# Mutating a minibinder against a DUF3368 protein

The target was a DUF3368 domain-containing protein from Limosilactobacillus.

Target sequence: MSTEGKSYQDLSADAQATALKSFIAFYVDQYKRESLEILGSEVDNGLISSINEILDQNSFMGRGELVAESLRLSKPYYEEILAKLPAINFTDDGEPVEDWQTAWESQEEELPTED

Starting binder: SYFLIKEIEDYERRIAKNEKMLREYREKLKKASEDEKEEYEAIILTIILVIIFLKFRLKRAQRMLAAALANQ

Predicted structure:
């Protein structure tokens, strides 16, 4: 399951750009639909907090504009996230092998069980 | 409406489980050797994103429930 496709770090530069845009579009879509205020209040991570703060400051933008602005302003934060998540796999073209929601449900199931 | 209530309860339970796990791994990271640090940081980041996406789903389910009740 986690061995199909390539990790973000193994992608070509063009494929990395595609993967990045795909993840950002997914993340921003959730933000526009579900309200980031609830999502940011209980987690503390420098990358995530920086992304969420910038999204909140620009929440007046429409979805397409916000995706582009989030990519522009938070690119290195998103890149570091994708680089650190080895279980998310992509085709050679940079598309996720599984849709993003399925990929995240699989990640939860693969987390270590409590001791 | 009953199925949405159960769905909401499931998301809440999973969020709480993952929040507990997050606290445990943050403590592990404080004591981690250099060899363990990168692994624990990746696990922590994964847990944070899982929590965020569960909260997205929870909020959606709550919105759907509110809409369903408003139509009664």
């Amino acid at each position: 399951m986690s061995t199909e496709g390539k990790s973000y770090q193994d992608l070509s530069a063009d494929a990395q750009a595609t993967a990045l845009k795909s993840f950002i579009a997914f993340y921003v879509d959730q933000y526009k639909r579900e309200s980031l205020e609830i999502l940011g209040s209980e987690v503390d991570n420098g990358l995530i907090s920086s992304i969420n703060e910038i999204l909140d400051q620009n929440s007046f933008m429409g979805r397409g504009e916000l995706v582009a602005e989030s990519l522009r302003l938070s690119k290195p934060y998103y890149e570091e996230i994708l680089a650190k998540l080895p279980a998310i796999n992509f085709t050679d073209d940079g598309e996720p092998v599984e849709d993003w929601q399925t990929a995240w449900e699989s990640q939860e199931e693969e987390l270590p069980t409590e001791d | 409406s009953y199925f949405l209530i159960k769905e909401i309860e499931d998301y809440e339970r999973r969020i709480a489980k993952n929040e507990k796990m997050l606290r445990e791994y943050r403590e592990k990271l404080k004591k981690a050797s250099e060899d363990e640090k990168e692994e624990y940081e990746a696990i922590i980041l994964t847990i944070i994103l899982v929590i965020i996406f569960l909260k997205f789903r929870l909020k959606r389910a709550q919105r759907m429930l509110a809409a369903a009740l408003a139509n009664q």

All structures and binding outcomes here were computed, and no affinity measurement backs them.

## Round 1: M21I, R60E

M21I with R60E gave a better predicted binder, which became the template. On the binder's first helix, M21 had rested against target L111, whereas I21 only grazed target P112. On the second helix, R60 had brushed target E34. E60 formed a salt bridge with target R33, though it also sat near the like-charged E34. Binder R57 gained a hydrogen bond to target Q30 while nearing R33. Neither mutation could be credited alone.

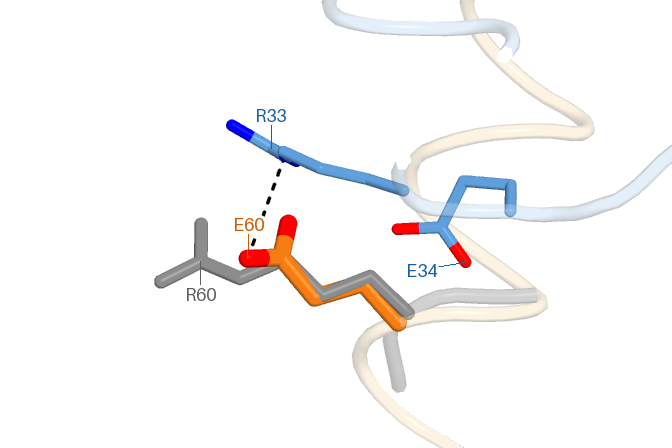
R60E beside target R33 and E34, with the old side chain gray, the new one orange and target residues blue. These views use one predicted model apiece and draw its polar contacts as dashes; the discussion ignores those that don't recur across predictions.

## Round 2: I44V, A67E

I44V and A67E left predicted binding about the same, and the template stayed. Neither second-helix position made lasting contact with the target, before or after. Binder K55 lost its salt bridge to target E42 at no evident cost.

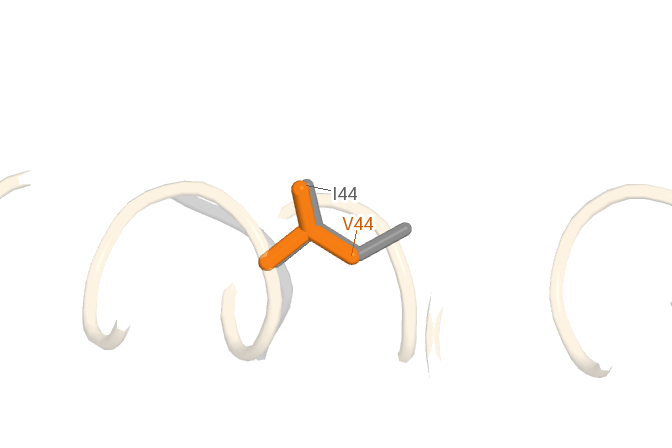
I44V, with no target residue near enough to draw.

## Round 3: N18H, E19K, I21Y

Together, N18H, E19K and I21Y were computed to be unfavorable and were dropped. H18 kept the asparagine's hydrogen bond to target E108 and also leaned against it. K19 removed a negative charge near target E42 without finding a partner, and Y21 lay against target T113 instead of grazing P112. These first-helix contacts looked harmless and did not explain the decline.

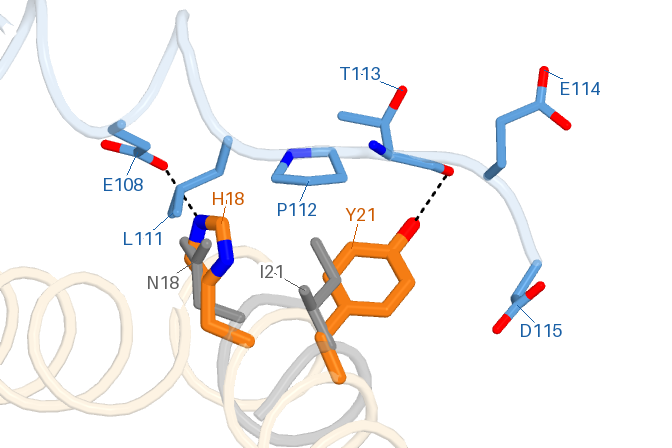
N18H and I21Y with target E108 and L111 through D115.

## Round 4: D10N, E60R

By the model, D10N with E60R was about as likely to bind as the template, which was retained. Position 10 stayed clear of the target. Restoring R60 replaced the salt bridge to target R33 with two neighboring positive charges, but added a backbone hydrogen bond with target E34. The bridge therefore seemed dispensable, hinting that M21I had mattered more in round 1.

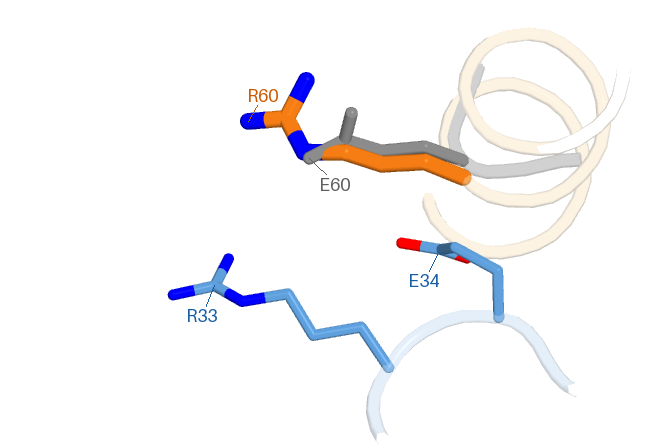
E60R beside target R33 and E34.

## Round 5: I21L, E60N

I21L and E60N were computed to be neutral, so neither was kept. L21 settled against target L111, as methionine had. N60 merely skimmed target E34, giving up both the attraction to R33 and the repulsion from E34. Those opposing effects may have roughly canceled, which would explain why position 60 tolerated such different charges.

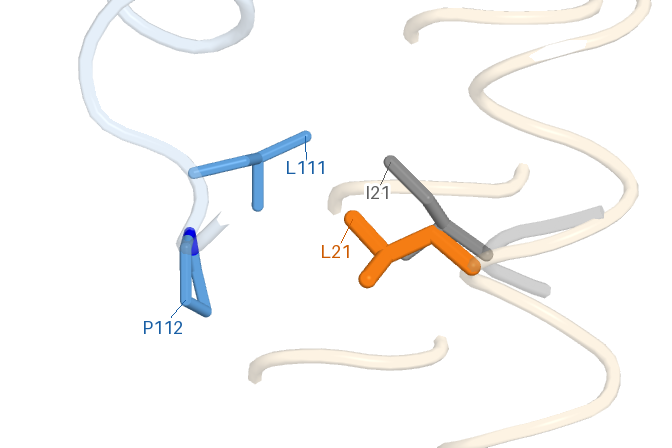
I21L with target L111 and P112.

## Round 6: K17E, L45M, F53N

K17E, L45M and F53N made a poorer predicted binder and were discarded. E17 lost the lysine's contact with target T113. On the second helix, M45 still met target I81, K84 and L85, but no longer I48. F53 had nestled among target F26, Y27, Q30 and W104, while N53 reached only W104. A small polar amide is a poor substitute for a ring in aromatic surroundings, making F53N the likeliest culprit. A new salt bridge from binder E41 to target K84 did not rescue the design.

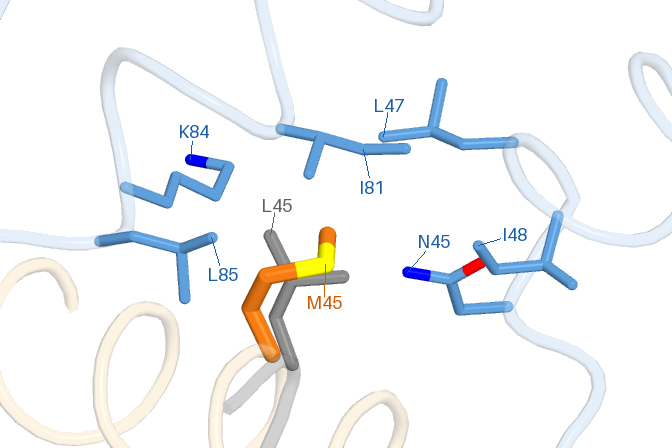
L45M among target N45, L47, I48, I81, K84 and L85.

## Round 7: I21V, Y25P, L45G

With I21V, Y25P and L45G, the design was far less likely to bind, by the model, and the template stood. V21 only grazed target P112 and E114, and P25 lost the tyrosine's contact with P112. G45 had no side chain to cover target I48, I81, K84 and L85, and just brushed N45 and I48. Proline and glycine also tend to destabilize helices, so both lost packing and a weakened scaffold may have contributed.

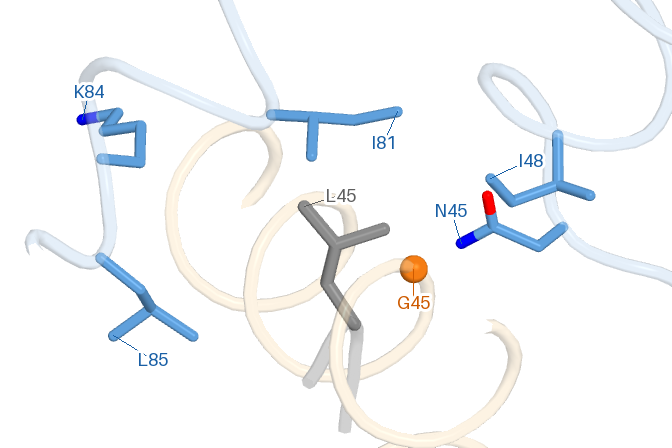
L45G with target N45, I48, I81, K84 and L85.

## Round 8: L54F, F56W

The pair L54F and F56W was computed to be unfavorable and was not adopted. F54 pressed against target E108, which leucine had hardly reached. W56 kept target Q30 and E34 but exchanged L39 for Y27 and I38. Meanwhile, binder F53 lost target Y27, and binder V50 lost target W104. The larger rings may have crowded their neighbors out of a good fit.

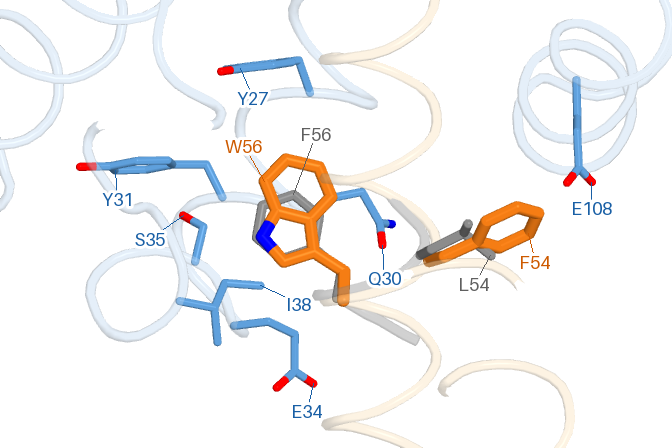
F56W and L54F with target Y27, Q30, Y31, E34, S35, I38 and E108.

## Round 9: I21L, K55Q

I21L with K55Q produced neither a better nor a poorer predicted binder, leaving the template in place. L21 again found target L111. Q55 lay along target I38 as the lysine had, but could not form the salt bridge to target E42. As in round 2, that charge pair appeared to contribute little.

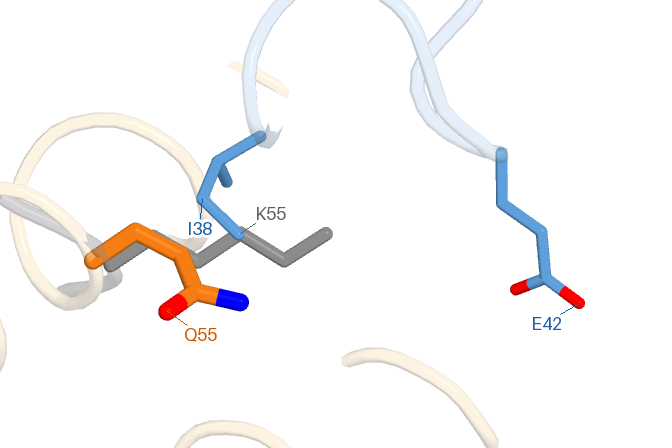
K55Q beside target I38 and E42.

## Round 10: N18L, M64K

Predicted binding hardly moved with N18L and M64K, and neither was carried forward. L18 replaced the hydrogen bond to target E108 with simple packing, suggesting that a polar partner was unnecessary here. Position 64 had no persistent target contact with either side chain.

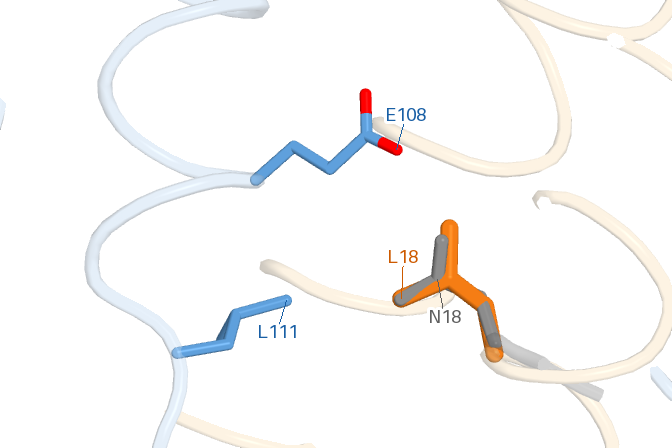
N18L with target E108 and L111.

## Round 11: F53W, F56I, R57M

F53W, F56I and R57M yielded a poorer predicted binder and were set aside. W53 retained target F26 and W104 but traded Y27 and Q30 for Q101 and E105. I56 kept target Q30 and E34 while losing L39. M57 gave up the arginine's hydrogen bond to Q30 and made no stable contact. An aromatic ring at 53 was apparently not enough to preserve the fit, though its neighbors could share the blame.

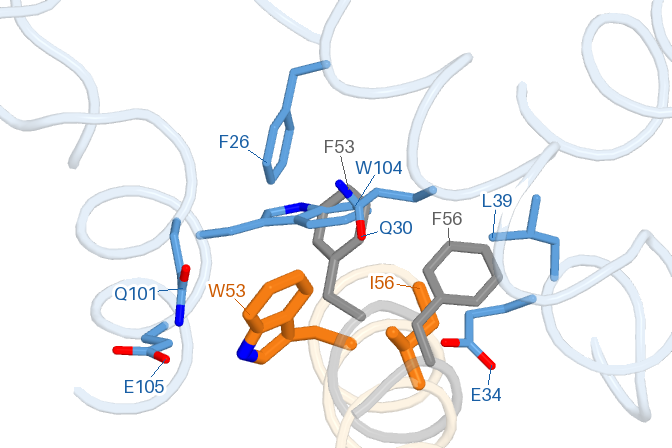
F53W and F56I among target F26, Q30, E34, L39, Q101, W104 and E105.

## Round 12: L49F, F53P, F56T

The combination of L49F, F53P and F56T was computed to be strongly unfavorable, and the template remained. F49 extended the leucine's contacts with target I48 and W104 to F23, Y27, I81 and L85. However, P53 touched only W104, and T56 replaced packing against target Q30, E34 and L39 with a hydrogen bond to S35. Losing both original rings and putting proline in mid-helix probably outweighed anything F49 offered.

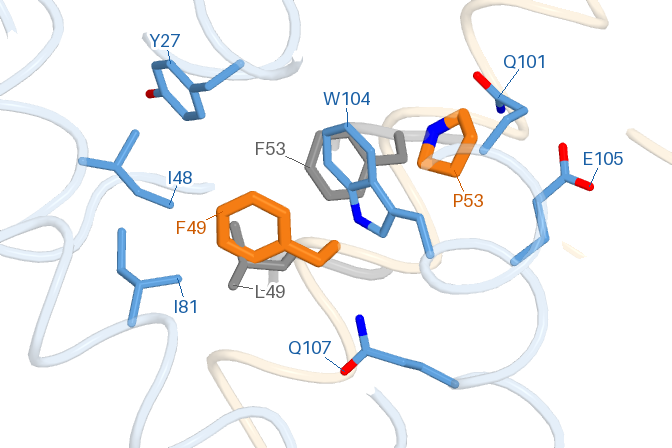
L49F and F53P with target Y27, I48, I81, Q101, W104, E105 and Q107.

## Round 13: K17L, F53I

K17L with F53I gave a much poorer predicted binder and was rejected. L17 left target T113 and skimmed E114. I53 held target W104 but lost F26, Y27 and Q30, while binder F56 lost target L39. Hydrophobicity alone seemed insufficient at 53, perhaps because a short, branched side chain cannot span the site as a flat ring does.

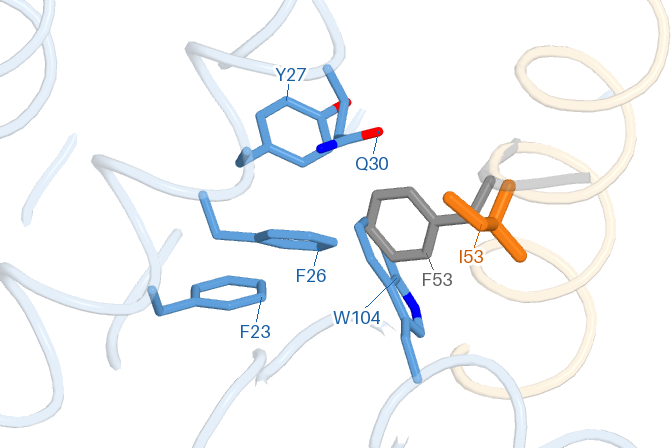
F53I with target F23, F26, Y27, Q30 and W104.

## Round 14: F53L, R57L

F53L and R57L made binding far less likely, by the model, so the template was unchanged. L53 contacted target W104 and E105, abandoning F26, Y27 and Q30. L57 lost the hydrogen bond to Q30 and only brushed target Q101 and E105. Each replacement of F53 had lost Y27 and Q30 and accompanied a decline. That pattern implicated the phenylalanine, although it was never mutated alone.

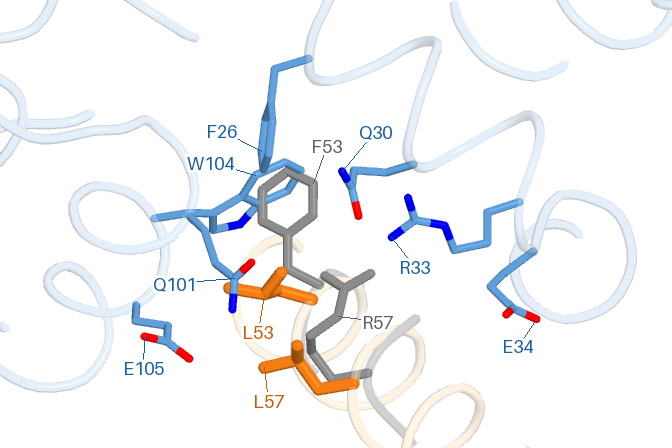
F53L and R57L with target F26, Q30, R33, E34, Q101, W104 and E105.

## Round 15: N18A, E24R, E60R

N18A, E24R and E60R were computed to be favorable, and this design became the template. A18 gave up the hydrogen bond to target E108 and lightly touched L111. R24 lay against target E114, where glutamate had made no lasting contact. R60 dropped the bridge to target R33 and grazed E34. Binder V50 gained target Q107 and binder L54 closed onto E108, while K55 lost its salt bridge and R57 its hydrogen bond.

Since E60R had been neutral in round 4, the first-helix mutations were the likelier cause. Alanine favors helices and may have let the surfaces approach, while a positive charge plausibly suited the target's acidic tail.

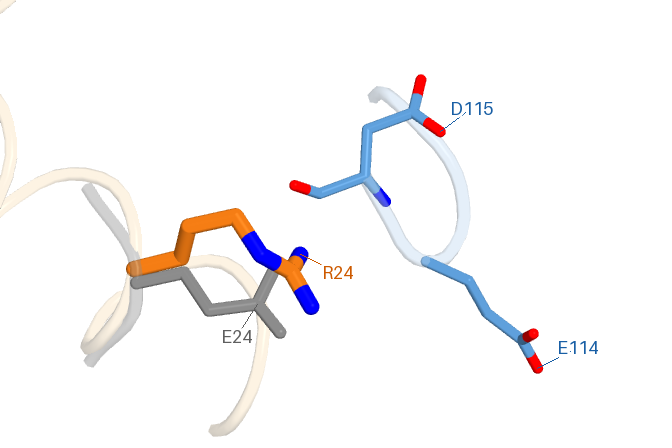
E24R beside target E114 and D115.

## Round 16: F3H, E12Q

F3H and E12Q were computed to make little difference and were not kept. Both first-helix positions remained off the interface. Binder R24 lost target E114 and binder I48 lost target V43, suggesting that neither contact was essential.

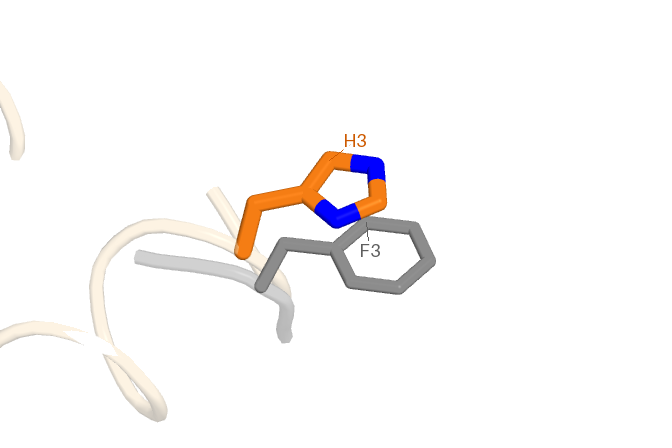
F3H, with no target residue close enough to show.

## The final design

The best design came from round 15. It was a far better predicted binder than the start, with a confidently modeled interface. It carried N18A, M21I and E24R, position 60 having returned to arginine.

Final binder: SYFLIKEIEDYERRIAKAEKILRRYREKLKKASEDEKEEYEAIILTIILVIIFLKFRLKRAQRMLAAALANQ

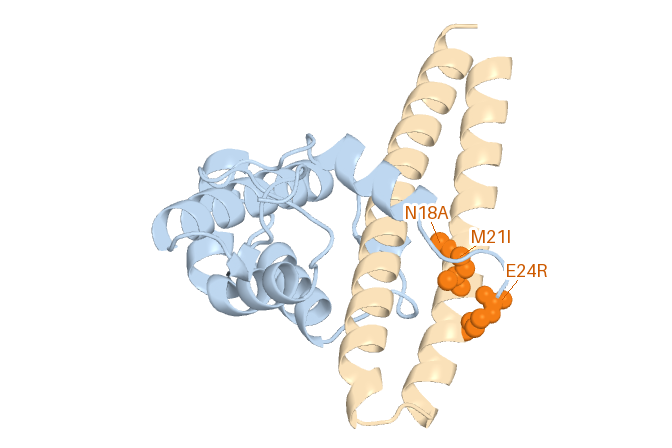
The final complex, with the target pale blue, the binder pale orange and side chains that differ from the start as orange spheres.

## What this target wants

The predictions favor a hydrophobic face on the binder's second helix, centered on phenylalanine at 53 among target F23, F26, Y27, Q30 and W104. They also favor keeping F56 against target Q30, Y31, E34 and L39, and L45 against target I81, K84 and L85. Aliphatic side chains at binder positions 48, 49, 50 and 52 completed that face, covering target L39, V43, I48 and W104.

On the first helix, the best model paired small A18 and positive R24 with aliphatic I21 against target L111 and Y25 against target P112. Binder R14 and R63 formed salt bridges to target E108 and E34, but were never tested. Charge at binder 55 and 60 appeared optional.

The predictions argue against replacing F53, resizing F56, or putting proline or glycine in the interface helices, although each of these was tried only alongside other mutations.